Mutations in a minibinder against MazF

The target was the transcriptional modulator of MazE/toxin, MazF, from the Terrabacteria group.

Target sequence: MVQSGDIVLIRFPQTNLKEGKLRPALVVANSPHGNEDVLLALISSRIYQTVKGFDIIIKTSDDDYIISGLKVDSVIRLGRLVTIESSIINARLGSISQERLKQVRKNLINWLKIE

Starting binder sequence: HLSPAEREARRAQAFIRDLLWPLVRRLLRAAAAGGRRLSEAEIDRERRAQMARLRRENPGRLSEDTIRQLSFIFDYAVQVYQEEIEEEEAAARQ

A model of the two together, with the target as the first chain:
């Protein structure tokens, strides 16, 4: 069972007959009802996609980089959320620190209550 | 004390960091230096060979589920380095 803070690999189902890429994603939350659904934030190696003040960058120099399983500087794209059944998760790469997970949650909460 | 599952997870993490990423990088860069790309069949053969090696070298210490997950991580590493090489080659044509 995956848990919040895990970095996982997923392959999205084919939607146009083309094989999907493996993509890293952060597990933000498990379903509140304990079913198999998980909320993921997609992770990208394209740092230029970062929304300043919102997205969170994991740098190779950061304290929790070694436990993340990532190889390159990466951005957690907090505007790219998906809910999936955990059964389609292909692998767990690693995790982020609790401190970084708190920042992820803080930024998402601030986003959702902008009014 | 770590549980057996925690020990296995740490062992898998070490394999990812110390073996899998460097191996895939060397494999793809050697092919690129020779002006070629590995085919899907060649990648599949190498992935299977490396998983067989891991089983052989770690008897009773890696579950089949862990091996399955490492296989996907192998493919992800291939994808990452193929994209990196493609970007370098595109930049060199500028």
């Amino acid at each position: 069972m995956v848990q919040s803070g895990d970095i996982v690999l997923i392959r999205f189902p084919q939607t146009n007959l083309k094989e999907g890429k493996l993509r890293p994603a952060l597990v933000v939350a498990n379903s509140p009802h304990g079913n198999e659904d998980v909320l993921l934030a997609l992770i990208s190696s394209r740092i230029y996609q970062t929304v300043k003040g919102f997205d969170i960058i994991i740098k190779t120099s950061d304290d929790d980089y070694i436990i993340s399983g990532l190889k390159v500087d990466s951005v957690i794209r907090l505007g790219r959320l998906v809910t999936i059944e955990s059964s389609i998760i292909n692998a767990r790469l690693g995790s982020i620190s609790q401190e970084r997970l708190k920042q992820v949650r803080k930024n998402l909460i601030n986003w959702l209550k902008i009014e | 004390h770590l549980s057996p599952a925690e020990r296995e997870a740490r062992r898998a993490q070490a394999f990812i960091r110390d073996l899998l990423w460097p191996l895939v990088r060397r494999l793809l860069r050697a092919a690129a230096a020779g002006g070629r790309r590995l085919s899907e069949a060649e990648i599949d053969r190498e992935r299977r060979a490396q998983m067989a090696r891991l089983r052989r070298e770690n008897p009773g210490r890696l579950s089949e589920d862990t091996i399955r997950q490492l296989s996907f991580i192998f493919d992800y590493a291939v994808q990452v380095y193929q994209e990196e090489i493609e970007e370098e080659e595109a930049a060199a044509r500028q």

Every structure and every effect on binding described here was predicted by computation, not measured.

1. R17K+Y76R+E87Q was predicted to diminish binding greatly relative to the starting design. Binder Y76, in helix 3, had rested against target L9, L22, P24 and L93, and binder R17 against target I66, while E87 had no steady partner. The variant could not be placed reliably. Putting charged arginine on a nonpolar patch was a plausible cause, though not an isolated one.

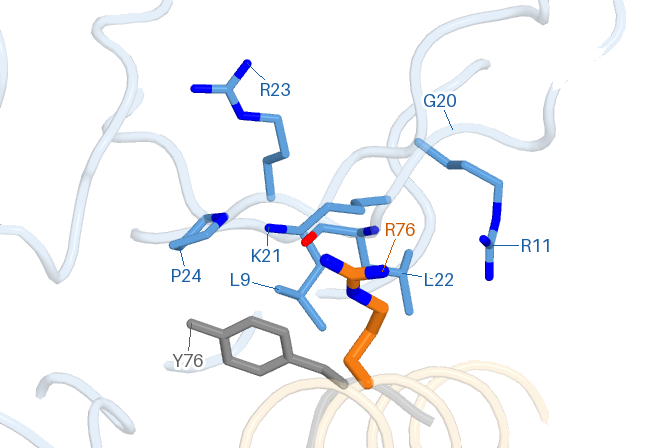
Y76R overlaid on the earlier pose, with the old side chain gray, the new one orange, and target residues including L9, L22 and P24 blue. Each close-up shows one of several predicted models, with close polar atoms joined by dashes; some don't hold up in repeat predictions, and the text doesn't count them.

2. Q69D+Y76F+Y81F scored far below the start. Binder Q69 had touched target A91 and hydrogen-bonded to the backbone of target R92, whereas binder Y81 only grazed target K71. No dependable complex emerged. The shorter aspartate may have missed the backbone bond, but the two deleted hydroxyls could also have mattered.

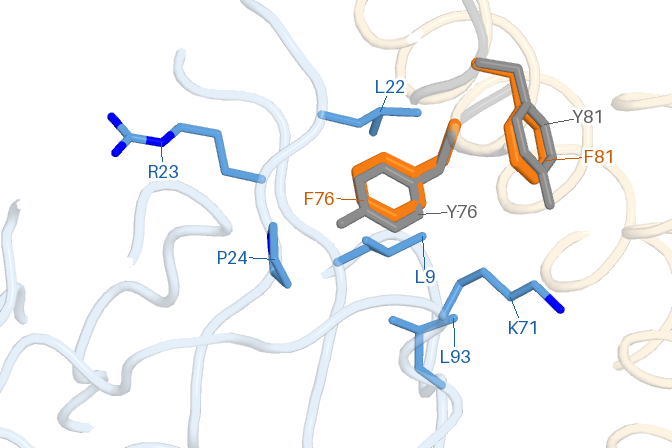
Y76F and Y81F overlaid on the earlier pose, near target L9, L22, P24, K71 and L93.

3. With Q13L+W21Y+R26Q, the modelled interaction got weaker. In helix 1, binder L13 traded a hydrogen bond to the target L93 backbone for contact with target I67. Binder Y21 stayed against target K71 and added a bond to the target G69 backbone, while position 26 remained unengaged. Binder I73 lost touch with target L9. No single mutation could be blamed.

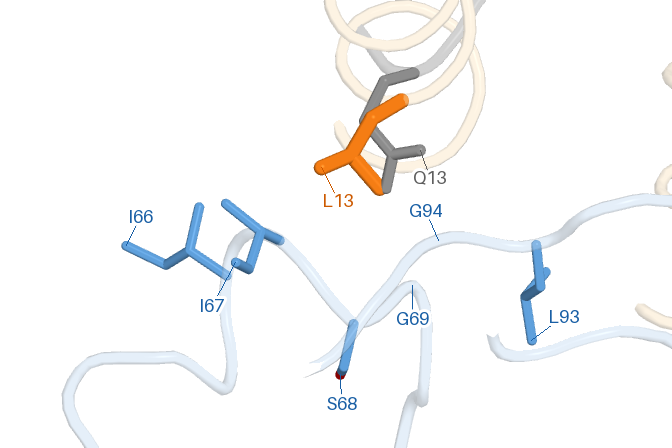
Q13L beside target I66, I67 and L93.

4. R17S+E83N left predicted binding about the same. The small serine gave up target I66 and merely brushed target K71, and neutral N83 lost the salt bridge to target K21. Binder Q79 gained contact with target L22 as binder I73 lost target L9. Neither original side chain appeared essential here.

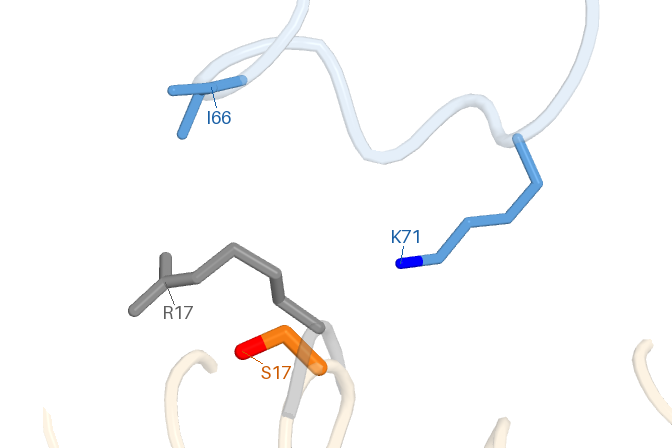
R17S with target I66 and K71.

5. Y81A+E83Q scored about level with the start. Alanine removed a marginal contact with target K71, and glutamine exchanged the salt bridge to target K21 for a faint touch on target S45. That charge pair again seemed dispensable, as is common where water competes for charged groups.

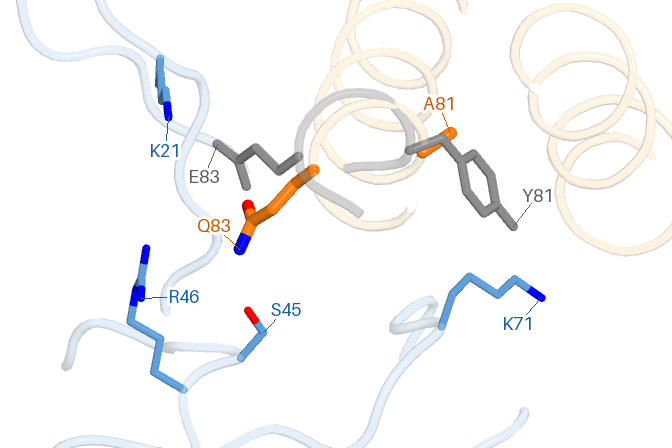
E83Q and Y81A with target K21, S45, R46 and K71.

6. The modelled interaction became much weaker with R17I+Y76L+E83Y, and no trustworthy pose was found. Leucine kept binder position 76 nonpolar but lacked the broad ring that had met target L9, L22, P24 and L93. Hydrophobicity alone may have been insufficient, although the other mutations clouded that inference.

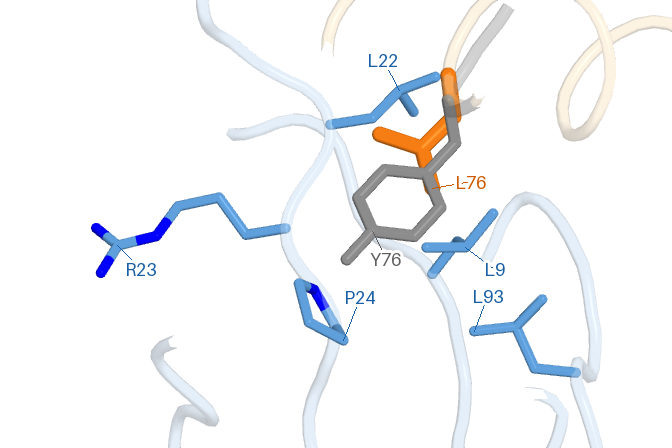
Y76L overlaid on the earlier pose, among target L9, L22, P24 and L93.

7. I16A+Y76F+E87A was predicted to diminish binding sharply. The binder's placement became uncertain, although its I16 had only skimmed target L93 and its E87 had no lasting contact. Y76F was the one mutation shared with round 2, which suggested a role for the tyrosine hydroxyl. The starting contacts showed no hydrogen bond from Y76 to the target to explain this.

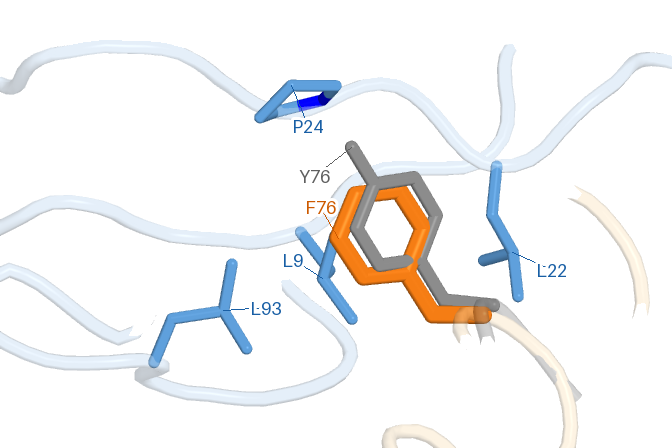
Y76F overlaid on the earlier pose, facing target L9, L22, P24 and L93.

8. R68P+Y81F scored below the start. Light contacts with target N90 and K71 disappeared, as did that between binder I73 and target L9, while binder Q13 gained a bond to the target I67 backbone. Proline lacks a backbone amide hydrogen and may have disturbed helix 3.

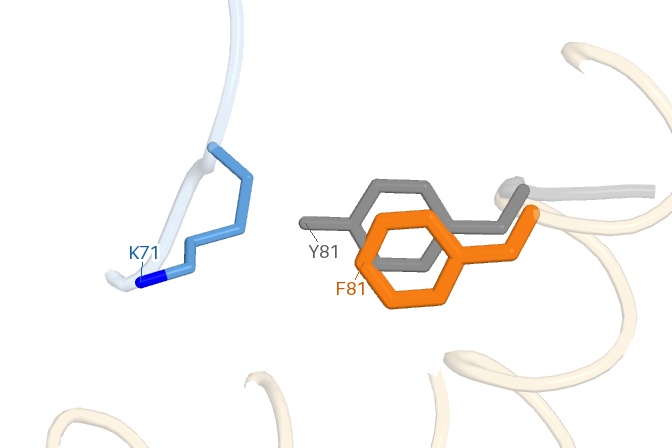
Y81F next to target K71.

9. R17K+D75G+E83M made the modelled interaction far weaker. The binder adopted a different pose, with its K17 against target I114 instead of I66, its G75 just reaching target P32, and the salt bridge to target K21 gone. Since positions 17 and 83 had tolerated other replacements, a helix-loosening glycine was a reasonable suspect.

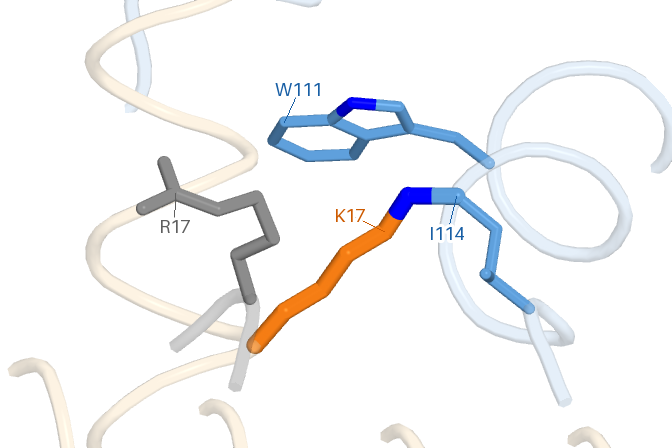
R17K near target W111 and I114, with the old binder overlaid on the new pose.

10. Predicted binding was essentially unchanged by R68Q+F72Y. Binder Q68 dropped a slight contact with target N90, while Y72 lay against that residue as phenylalanine had. This polar neighbour apparently accepted either ring.

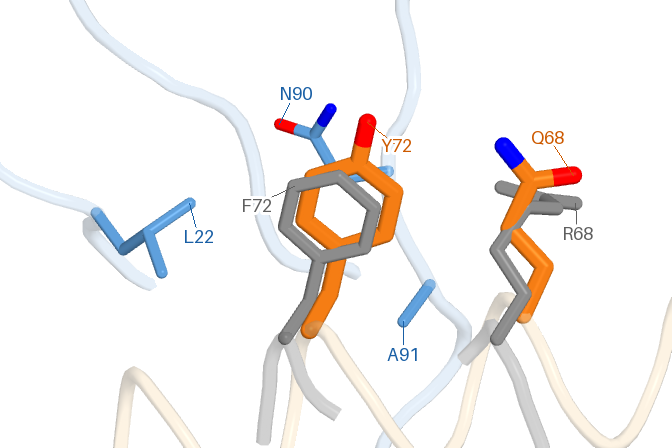
F72Y and R68Q with target L22, N90 and A91.

11. Q69L+D75G+Y76N scored far below the starting design, still the best design so far. No reliable pose resulted. Leucine could not reproduce glutamine's bond to the target R92 backbone, glycine favors helices poorly, and small, polar asparagine was ill suited to the target's leucine-rich patch. Any of these could have contributed.

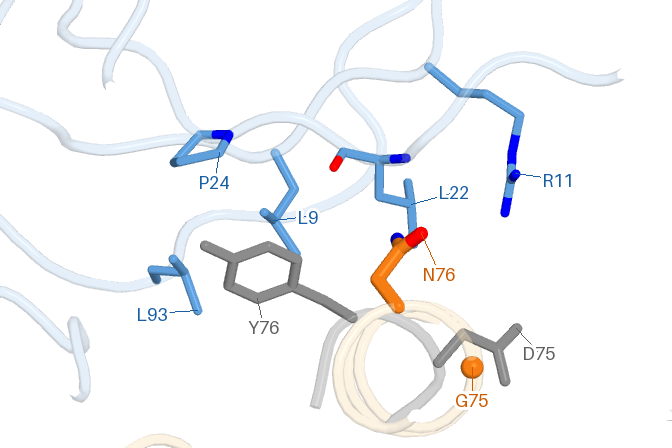
Y76N and D75G overlaid on the earlier pose, near target L9, R11, L22, P24 and L93.

12. A large drop in predicted binding followed Y76W+Q79E+A90E. Binder W76 kept tyrosine's partners and also reached target L70. Binder E79, however, lost close contact with target K21 and the bond to the target L22 backbone, perhaps because glutamate cannot donate a hydrogen bond as glutamine can. Binder position 90 stayed unengaged. Either the lost bond or the bulkier ring might have been responsible.

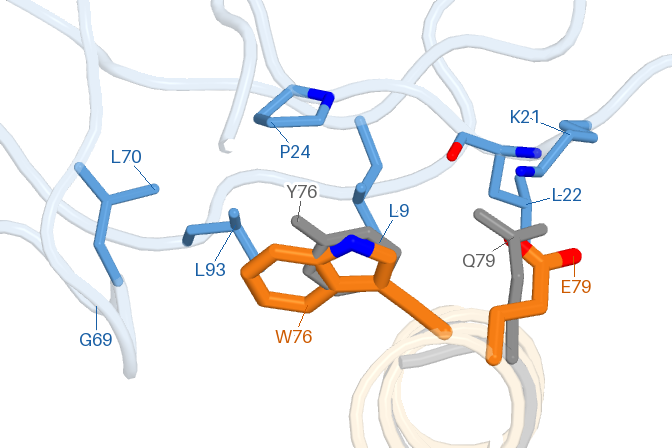
Y76W and Q79E with target L9, K21, L22, P24, L70 and L93.

13. W21Y+I43L was predicted to boost binding and was carried forward. As in round 3, binder Y21 retained target K71 and bonded to the target G69 backbone, presumably through its hydroxyl, while binder I73 lost target L9. The new bond offered a likely explanation, but L43, in helix 2 and without a target partner, might have helped the binder's fold.

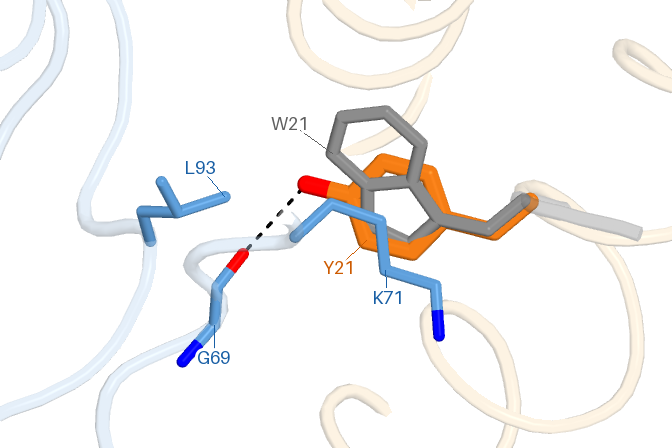
W21Y beside target G69, K71 and L93.

14. F72Y+Q79Y scored below the new best design so far. Binder Y79 left target K21 and L22 for R23, P24 and a backbone bond at S45, and binder Y72 added target A91. The pose shifted, giving binder Y76 a bond to the target K71 backbone but breaking the one from binder Y21 to target G69. Because F72Y had been tolerated in round 10, the larger residue at 79 was the likelier cause.

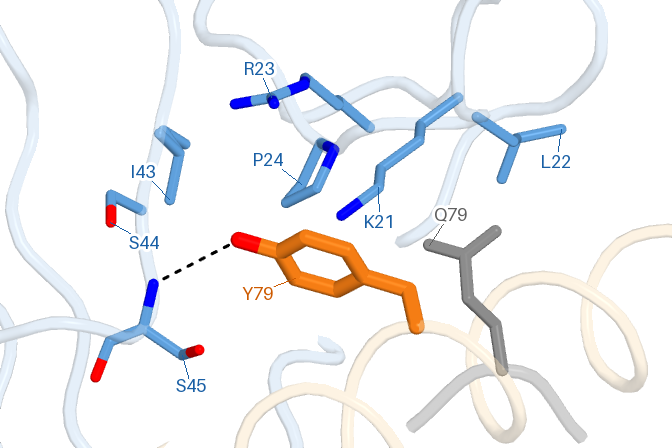
Q79Y among target K21, L22, R23, P24 and S45.

15. The modelled interaction got stronger with R7Q+F15Y+D75Q, and all three mutations were kept. Binder D75 had only grazed target R11 and L22, whereas the longer glutamine hydrogen-bonded to R11, suggesting that reach mattered more than charge. Binder R17 lost its packing against target I66. Binder positions 7 and 15 had no steady partners, though indirect effects remained possible.

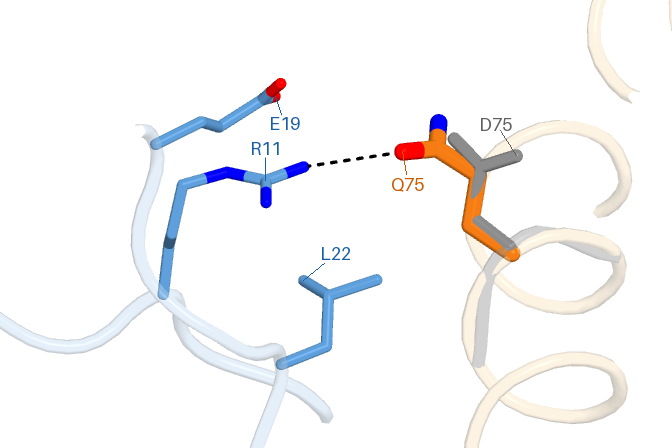
D75Q with target R11, E19 and L22.

16. Q13L+R26N+E83A scored far above the best design so far and was adopted. Binder L13 exchanged the target L93 backbone bond for contact with target R92, whose long side chain has a nonpolar stem. Binder A83 gave up the salt bridge to target K21, and N26 had no partner. Elsewhere, binder L2 met target Q3, and binder R10 gained a bond to the target M1 backbone and a salt bridge with target D6. These additions may have explained the gain. Q13L had also appeared in the weaker round 3 variant, so its value may have depended on the surrounding sequence.

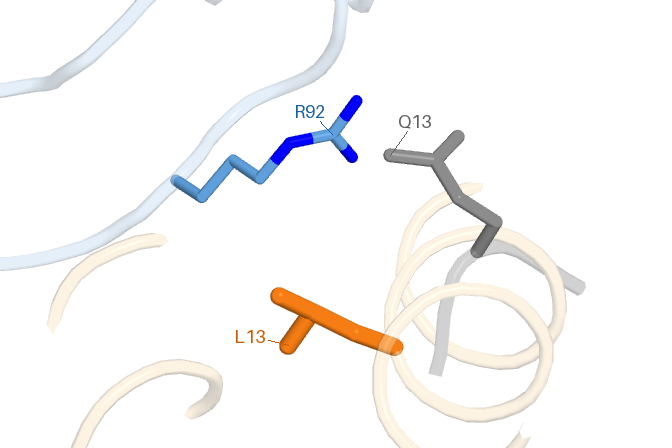
Q13L beside target R92, with the old binder overlaid on the new pose.

The best design overall came from round 16. It carried R7Q+Q13L+F15Y+W21Y+R26N+I43L+D75Q+E83A and scored far above the start, with a confidently predicted interface.

Final binder sequence: HLSPAEQEARRALAYIRDLLYPLVRNLLRAAAAGGRRLSEAELDRERRAQMARLRRENPGRLSEDTIRQLSFIFQYAVQVYQAEIEEEEAAARQ

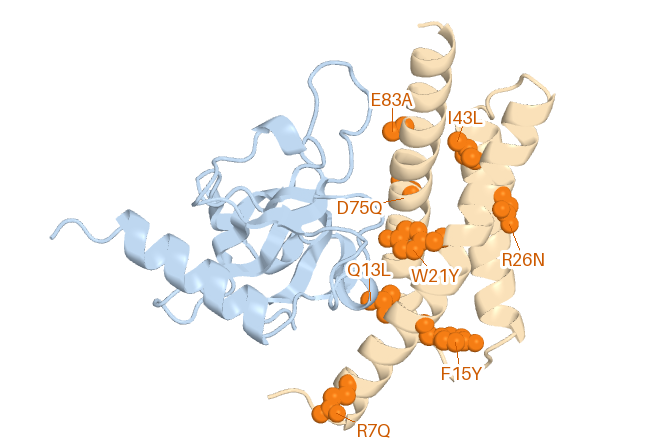
The final complex, with the target pale blue, the binder pale orange and side chains that differ from the start as orange spheres.

In helix 3, the predictions favored nonpolar contact surrounded by hydrogen bonds. Tyrosine at binder position 76 covered target L9 and L93, supported by binder I73 against target A91 and L93 and an aromatic ring at 72 beside target N90. Glutamines at binder positions 69, 75 and 79 bonded to the target's R92 backbone, R11 and L22 backbone, respectively.

In helix 1, they favored tyrosine at 21 for the target G69 backbone, leucine at 13 against target R92, and arginine at 10 for target D6, despite the like charge of R92 nearby. Binder R17 ended up bonded to the target backbone at I66 and L93, and binder R68 at N90, although both had been replaceable earlier. An acidic residue at binder position 83 appeared unnecessary.

The predictions argued against glycine at binder position 75, proline at 68, and replacing Q69 or Q79. Above all, every variant without Y76 scored far lower. Since mutations always came in groups, each of these preferences remained an inference.